# Designing a Minibinder Against a β-Sheet Face of dTDP-4-dehydrorhamnose 3,5-epimerase

The target is dTDP-4-dehydrorhamnose 3,5-epimerase from Acidimicrobiia, an enzyme of the pathway that makes dTDP-rhamnose. The site is mostly β-sheet, and its chemistry is mixed: aromatic and aliphatic side chains offer greasy surface, while arginines, lysines and acids sit among them. A binder must cover the greasy parts, satisfy the exposed strand backbone, and place its charges sensibly. Every structure and every effect on binding described here was computed by a prediction model; none was measured in a laboratory.

Target sequence: MKATRSDAAGFAEVHEAYFSRVDPDAVRAWKRHSEMTVNVVVPVGHVRFVVAVDDETFQEFDLGPEHDYGRLTIEPGIWFGFKGGEEGGLVLNLANILHRPDEADGAELEHFDYIW

The parent at the outset was a 71-residue minibinder.

Starting binder sequence: QNKIRNYGPGIRLVDLSEKSIEIVKELIKLYIEQVKSGSAIYDEEEDITYIKVSPELYKEIEEELFPDELQ

A model of the two together, with the target as the first chain:
Amino acid sequence: MKATRSDAAGFAEVHEAYFSRVDPDAVRAWKRHSEMTVNVVVPVGHVRFVVAVDDETFQEFDLGPEHDYGRLTIEPGIWFGFKGGEEGGLVLNLANILHRPDEADGAELEHFDYIW
Amino acid sequence: QNKIRNYGPGIRLVDLSEKSIEIVKELIKLYIEQVKSGSAIYDEEEDITYIKVSPELYKEIEEELFPDELQ
């Protein structure tokens, strides 16, 4: 499923990619998608992703070209958040450019006992 | 070949291949160009910037970054 289709002459189709800038030390947590599988890469800078395995257990992923330079996949139903490193970072979201069904739940930082 | 590291049900980290890294570099270039030209679309509510990619690049993304996930 495509997010946008341009009516521009000379183009039959337009596809999109999604980027988020994360400021240094900025925290965005906690999120959980009911349908979307999250696929992210941090191609610039450093962003730490944190995934709640359960109420007291967390997995940390330091993503970036000078850190773990890979694609992190988080399936639906799993709570996660992220924090920008000292110089911040750029997140490339590869969640199937097909659509953005935003059925995400949000929770406040104190929902989990994680120290950012 | 991508290395897959499993961290429990539903959580995976896959190393980027050389070709995947080149695709990501091209996406960064497009991001910078489209933000600079004003053609990128910023969603304030989600704090997300959308950029346009050609059909050819999109096919490379599907084949190299999501070989088994876009079916």
């Amino acid at each position: 499923m495509k997010a946008t289709r341009s009516d521009a002459a000379g183009f039959a189709e337009v596809h999109e990619a999604y980027f988020s800038r994360v400021d240094p030390d900025a925290v965005r947590a906690w999120k959980r998608h009911s349908e979307m599988t999250v696929n992210v890469v941090v191609p610039v800078g450093h962003v730490r992703f944190v995934v709640a395995v359960d109420d007291e257990t967390f997995q940390e992923f330091d993503l970036g070209p000078e850190h773990d330079y890979g694609r992190l996949t988080i399936e639906p139903g799993i709570w996660f958040g992220f924090k920008g490193g000292e110089e911040g970072g750029l997140v490339l979201n590869l969640a199937n450019i097909l659509h953005r069904p935003d059925e995400a739940d949000g929770a406040e930082l104190e929902h989990f006992d994680y120290i950012w | 070949q991508n290395k897959i590291r499993n961290y429990g049900p539903g959580i995976r980290l896959v190393d980027l291949s050389e070709k995947s890294i080149e695709i990501v570099k091209e996406l960064i270039k497009l991001y910078i160009e489209q933000v600079k030209s004003g053609s990128a679309i910023y969603d304030e509510e989600e704090d997300i910037t959308y950029i346009k990619v050609s059909p050819e690049l999109y096919k490379e993304i599907e084949e190299e970054l999501f070989p088994d996930e876009l079916q």

In the starting model, binder strand 2 (I11 to V14) ran along the target's strands, pairing backbone to backbone with target T73 and R71. Near the other end, binder T49, I51 and V53 did the same with target F19, A17 and H15. Between them, helix 1 laid V24, L27, I28 and Y31 over target P43, F19, L90 and L92. Helix 2 and the C-terminal loop placed L65 and F66 near target L94.

Each trial altered the current parent, and an altered design became the new parent only if it was predicted to be better.

## Trial 1: L16M

L16, in the loop after strand 2, was replaced by methionine. The variant ranked about level with the parent, which was kept. L16 had rested against target V41, Y69 and G70; M16 kept V41 and G70 but lost Y69. Both side chains are nonpolar and similar in size, which probably explains the small effect.

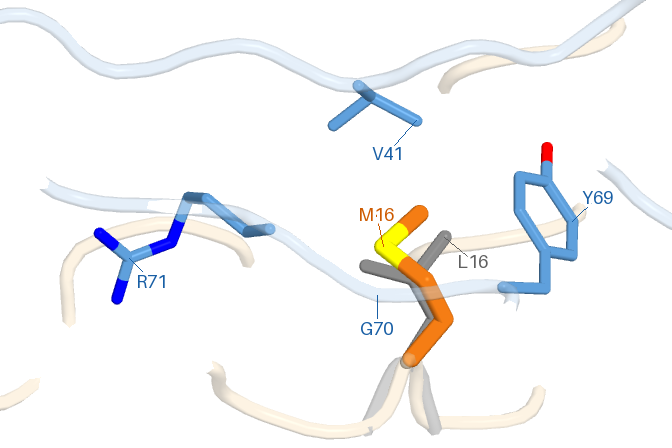
Close-up of L16M near target residues V41, Y69, G70 and R71, with the old side chain in gray, the new one in orange and the target in blue. The close-ups each come from a single predicted structure, whose polar contacts are dashed; the text goes by what most predictions agree on, which may be fewer bonds.

## Trial 2: Y50F

This substitution removed only the hydroxyl of Y50, on strand 4. Predicted affinity was essentially unchanged, and the parent stayed. The ring lay against target E16 and Y18 before and after. The hydroxyl had no modelled hydrogen bond to the target, so its loss plausibly cost little.

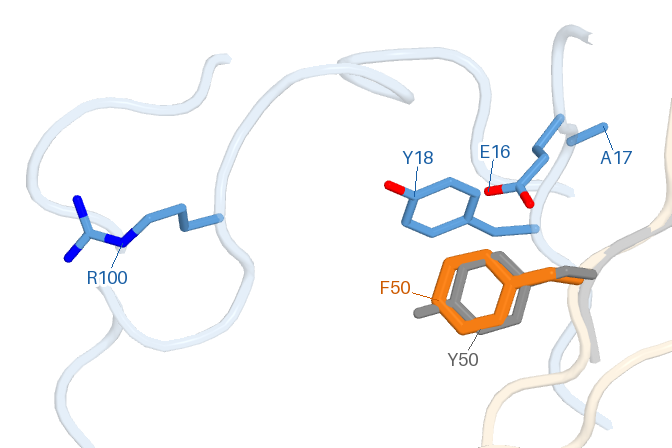
Close-up of Y50F near target residues E16, A17, Y18 and R100.

## Trial 3: V53I/Y58L

One substitution enlarged a loop residue, V53; the other exchanged an aromatic residue on helix 2, Y58, for an aliphatic one. Together they ranked no differently from the parent, which was retained. I53 kept its backbone pairing with target H15, and both new side chains touched H15 and I97. Elsewhere, binder V14 gained contact with target R71, I61 with I97, and F66 with L98. The contacts do not explain why these additions brought no predicted gain.

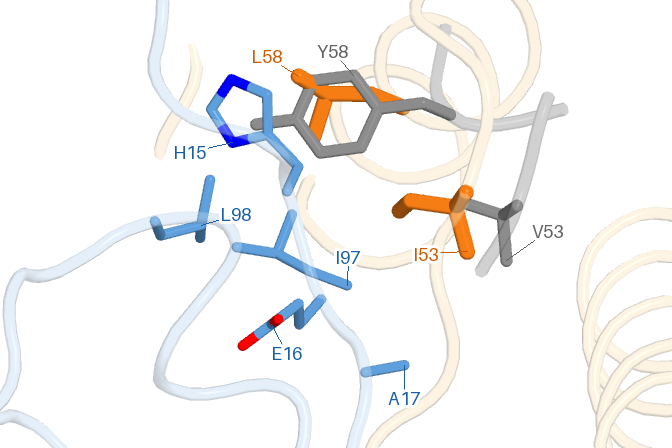
Close-up of V53I and Y58L near target residues H15, E16, A17, I97 and L98.

## Trial 4: E46Y

E46, in the loop before strand 4, became tyrosine. The predicted ranking hardly moved, so the parent carried on. E46 had no steady target contact in this model, and Y46 only grazed target P101. A large aromatic ring probably adds little when so little of it meets the target.

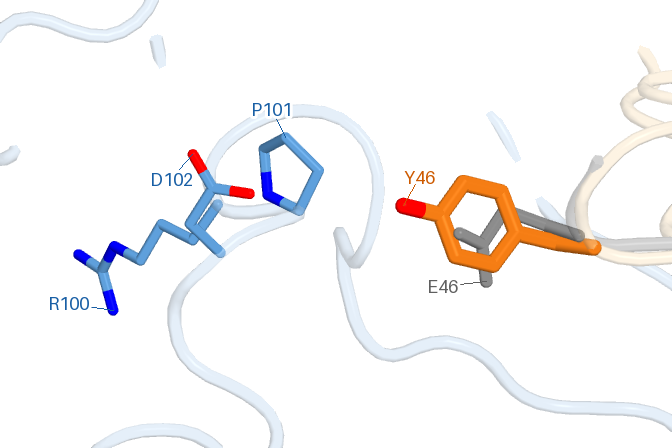
Close-up of E46Y near target residues R100, P101 and D102.

## Trial 5: R5F/L27I

Here a charged residue on strand 1 became aromatic, and a helix 1 leucine became isoleucine. The pair ranked on a par with the parent, which was not replaced. R5 had formed a salt bridge with target D68; F5 found no steady partner. I27 kept its contact with target L92 and added F19. The helix contact may have offset the lost charge pair, but the trial cannot separate the two.

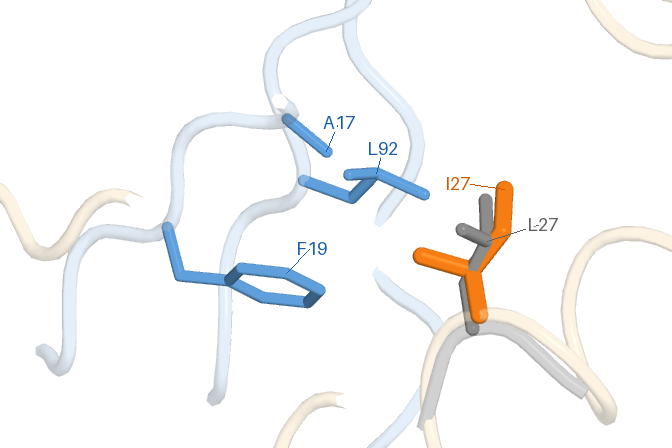
Close-up of L27I near target residues A17, F19 and L92.

## Trial 6: R5K/I48V

Position 5 was changed again, this time to lysine, while I48 on strand 4 was trimmed to valine. Neither stabilization nor destabilization was predicted, and the parent remained. K5 kept the positive charge but only lightly touched target D68, without the salt bridge. V48 still lay against target Y18. Valine is smaller but equally greasy, which may be why the exchange was tolerated.

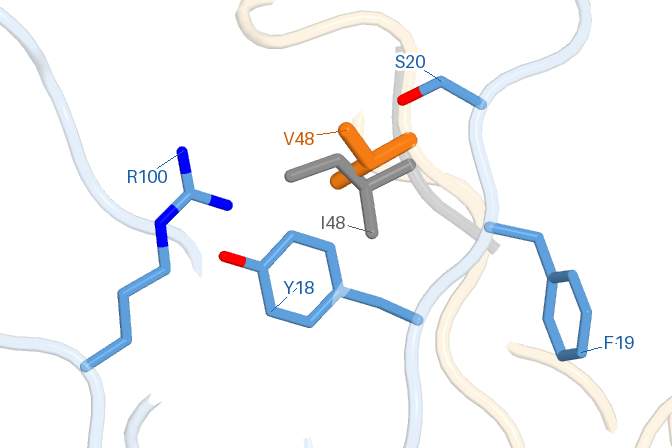
Close-up of I48V near target residues Y18, F19, S20 and R100.

## Trial 7: I51Y/F66I

Two greasy loop residues were changed: I51 to tyrosine and F66 to isoleucine. The pair was predicted to destabilize the complex, and the parent was kept. Y51 still met target A17 and F19, but the backbone pairing with A17 was gone. I66 kept L94 and lost N39 and R71. The lost backbone pairing is one plausible cause, though the smaller side chain at 66 could also have contributed.

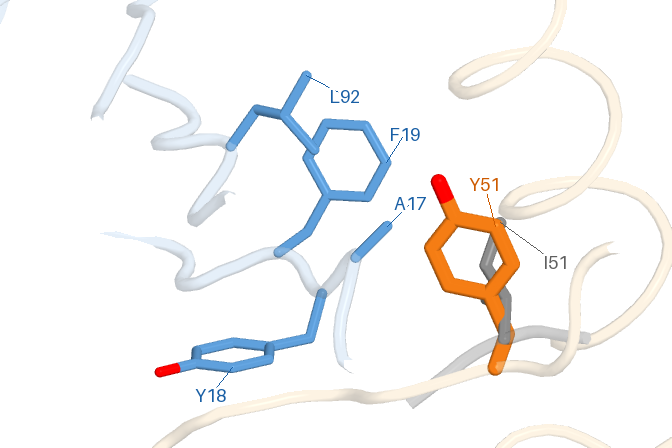
Close-up of I51Y near target residues A17, Y18, F19 and L92.

## Trial 8: E46D/E69L

E46 was shortened to aspartate, and E69, near the C-terminus, became leucine. Predicted affinity stayed about the same, leaving the parent in place. D46 only brushed target P101. The change at 69 looked more drastic: E69 had a hydrogen bond to target N39 and a salt bridge with R71, and L69 had no steady contact. Perhaps those polar links contributed little net binding, since charged groups must give up water to pair.

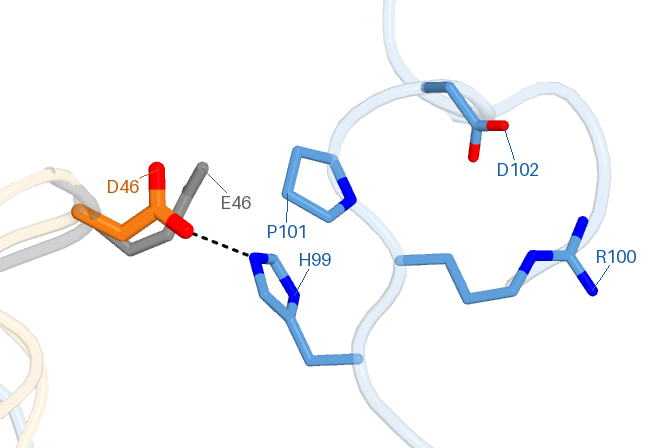
Close-up of E46D near target residues H99, R100, P101 and D102.

## Trial 9: I21A

I21, on helix 1, was cut back to alanine. The variant ranked about equal to the parent, which continued unchanged. I21 had rested against target Y69, and the small A21 scarcely reached it. As the only substitution, this suggests that the contact with Y69 was worth little in the prediction.

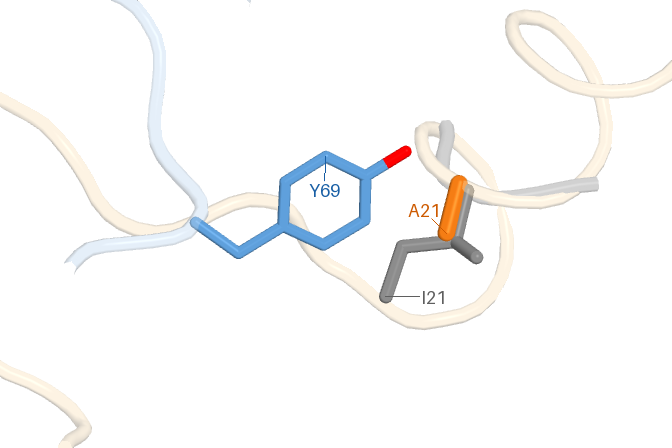
Close-up of I21A near target residue Y69.

## Trial 10: P9Q/P55K

Two prolines were replaced, P9 in a loop by glutamine and P55 on helix 2 by lysine. The model saw no clear difference in affinity, and the parent was retained. Q9 made only slight contact with target V53 and I78. K55 formed a salt bridge with target E13, where P55 had merely skimmed E13 and H15. As at position 69, the charge pair may have been largely offset by the cost of losing water.

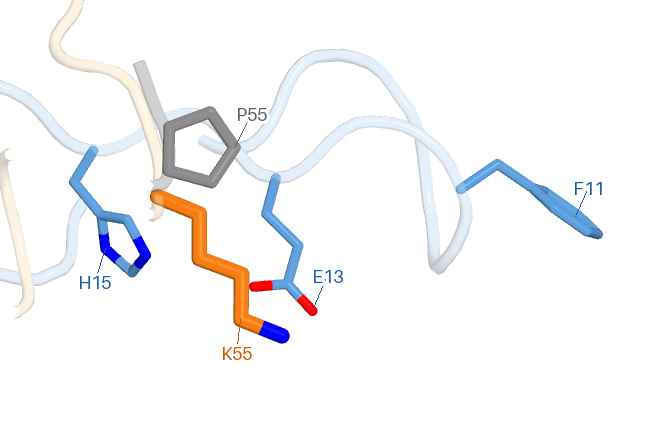
Close-up of P55K near target residues F11, E13 and H15.

## Trial 11: L13R/F66Y

A strand 2 leucine became arginine, and F66 gained a hydroxyl as tyrosine. The two together ranked much as the parent did, so nothing was carried forward. R13 gave up target R71 and L72, stayed against D68 and G70, and formed a salt bridge with D68. The side chain of Y66 hydrogen-bonded to the backbone of target L94, A95 and N96, while contact with N39 and R71 was lost. Polar gains may have balanced greasy losses.

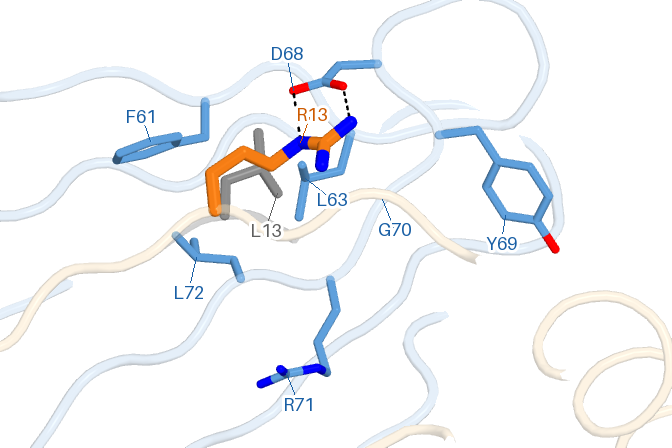
Close-up of L13R near target residues F61, L63, D68, Y69, G70, R71 and L72.

## Trial 12: Y7I/L16T

Y7, on strand 1, lost its aromatic ring, and L16 became the smaller, polar threonine. The combination ranked worse, and the parent stayed. I7 still touched target Q59 and F61. T16 gained hydrogen bonds to Y69 through both its backbone and its side chain, but lost its packing against V41, Y69 and G70. Lost greasy contact at 16 is a reasonable suspect, since methionine was tolerated there, but the change at 7 cannot be excluded.

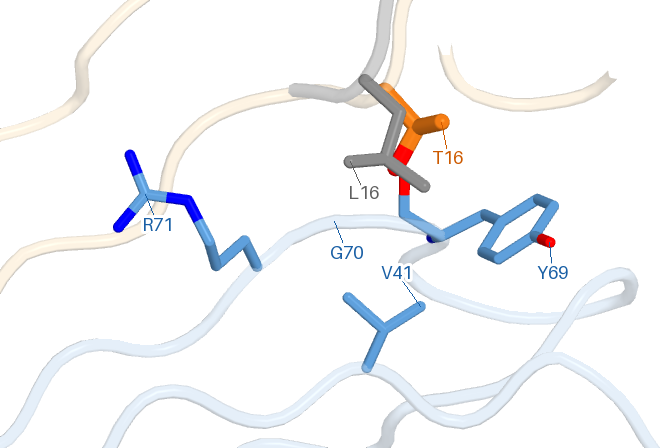
Close-up of L16T near target residues V41, Y69, G70 and R71.

## Trial 13: G10K/Y58K

Two lysines were introduced, one in the loop before strand 2 and one on helix 2. This pair was predicted to stabilize the complex and became the new parent. K10 kept the backbone pairing of G10 with target E75 and added side-chain contact with E75 and I78. K58 exchanged Y58's contact with H15 for one with I97. A positive charge beside acidic E75 is a plausible benefit, but the trial does not show which lysine mattered.

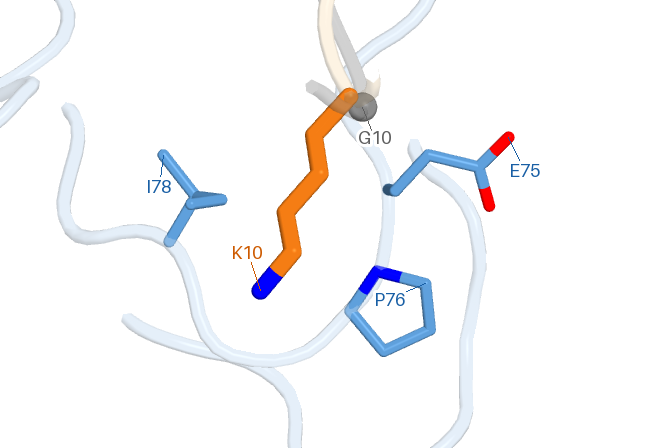
Close-up of G10K near target residues E75, P76 and I78.

## Trial 14: F66V

With both lysines in place, F66 was reduced to valine. Predicted affinity held steady, and the lysine-bearing parent was kept. V66 only skimmed target R71, losing N39 and L94. Meanwhile, binder L65 gained contact with L94, and L13 with F61 and L63. These neighboring contacts may have compensated for the smaller side chain.

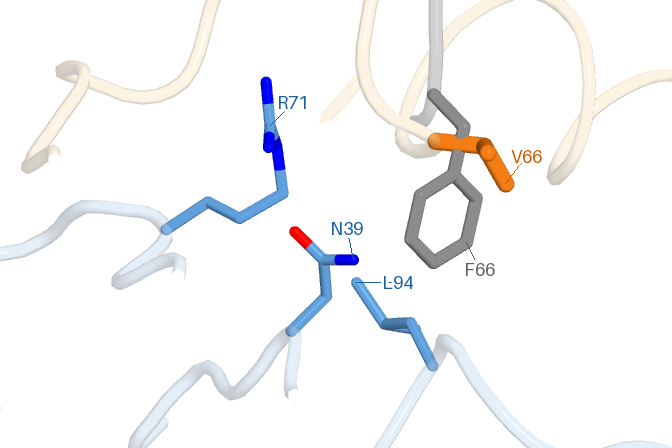
Close-up of F66V near target residues N39, R71 and L94.

## Trial 15: I51H

I51 was changed alone, to histidine. The complex was predicted to be less stable, and the parent was retained. H51 still lay against target A17 and F19, and its side chain hydrogen-bonded to the backbone of A17. However, the backbone-to-backbone bond with A17 disappeared, as it had with tyrosine. That shared loss is a likely reason for the lower rank.

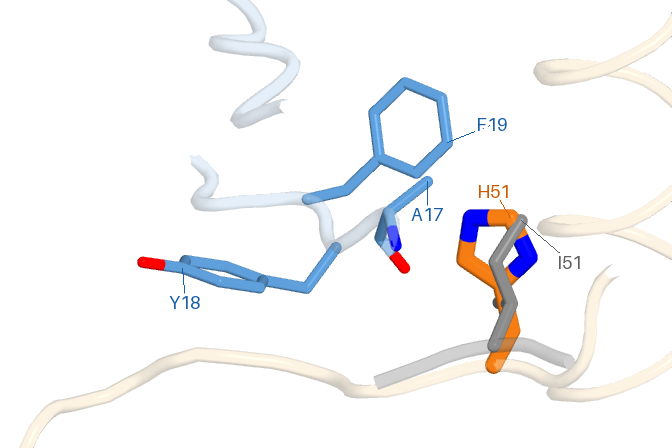
Close-up of I51H near target residues A17, Y18 and F19.

## Trial 16: E46I/I61N

An acid in the loop became greasy, and a greasy residue on helix 2 became polar. Predicted affinity was lower, and the parent survived. In this parent, E46 formed a salt bridge with target K31; I46 only grazed R28. I61 had rested against target I97, whereas N61 made slight contact with L94. Both exchanges put a mismatched side chain beside the target, but their separate costs are unknown.

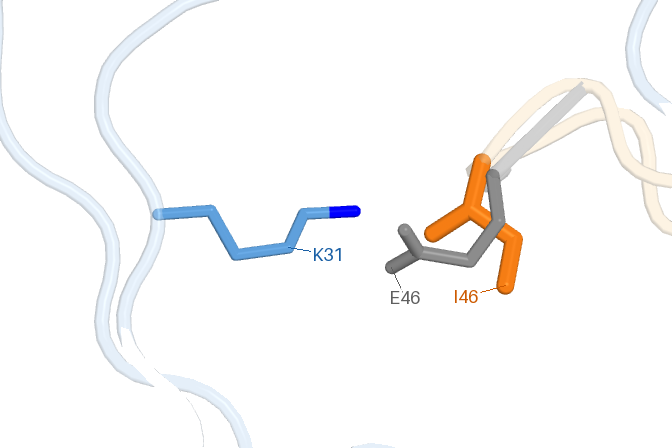
Close-up of E46I near target residue K31.

## Trial 17: E62Q

E62, on helix 2, became glutamine, which is similar in size but uncharged. The variant ranked higher than the parent and replaced it. The side chain itself explains little: E62 had scarcely met target I97, and Q62 had no steady contact. Nearby, binder I61 and L65 settled against target L94, while K58 and I61 left I97. Why this favored binding remains unclear.

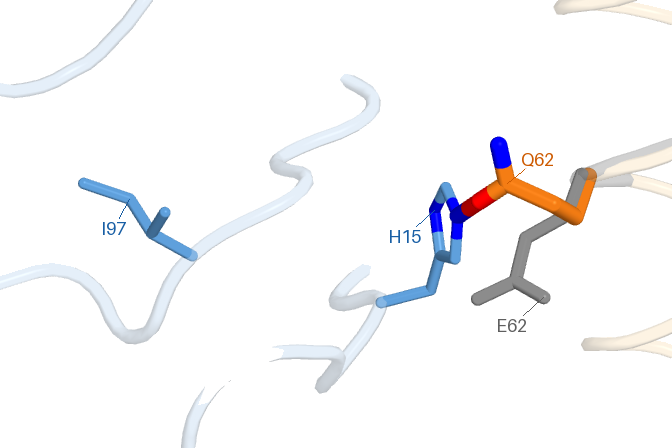
Close-up of E62Q near target residues H15 and I97.

## The final design

The overall best design was the last parent, which carried G10K, Y58K and E62Q and was predicted to bind better than the starting binder.

Final binder sequence: QNKIRNYGPKIRLVDLSEKSIEIVKELIKLYIEQVKSGSAIYDEEEDITYIKVSPELKKEIQEELFPDELQ

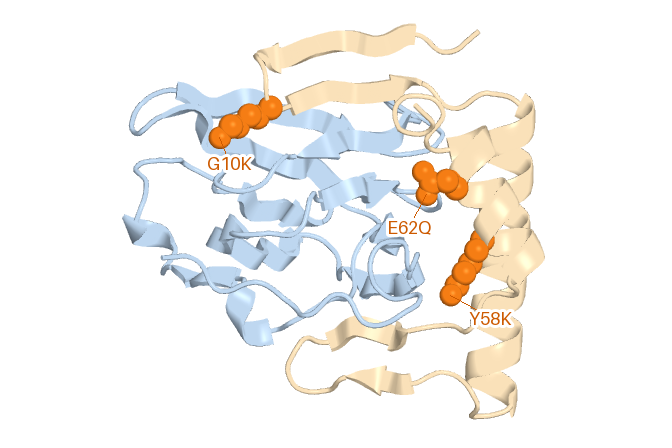
The whole final complex, with the target in pale blue, the binder in pale orange and the side chains that differ from the start shown as orange spheres.

## What this target wants from a binder

The predictions favor a binder that pairs with the target's strands at both ends and covers the greasy surface between them. I51 is the clearest case. An aliphatic side chain there suits target A17 and F19 and accompanies a backbone bond to A17. Histidine alone ranked worse, as did tyrosine in a pair.

Position 16 accepted another greasy side chain; threonine appeared only in a losing pair. Y7, against target Q59 and F61, is worth keeping until its ring is tested alone. F66 is more forgiving, since valine alone was neutral.

Among charges, lysine at 10 beside target E75 and lysine at 58 are favored as a pair, and neutral glutamine is favored at 62. Salt bridges were not reliable gains: losing the one at R5 or E69, or adding one at K55, left the ranking level within paired trials. At 46, tyrosine was neutral, and aspartate was too in a pair, so glutamate is not strictly required.

The predictions advise against polar rings at 51. They also caution, less firmly, against combining threonine at 16 with loss of the ring at 7, or isoleucine at 46 with asparagine at 61.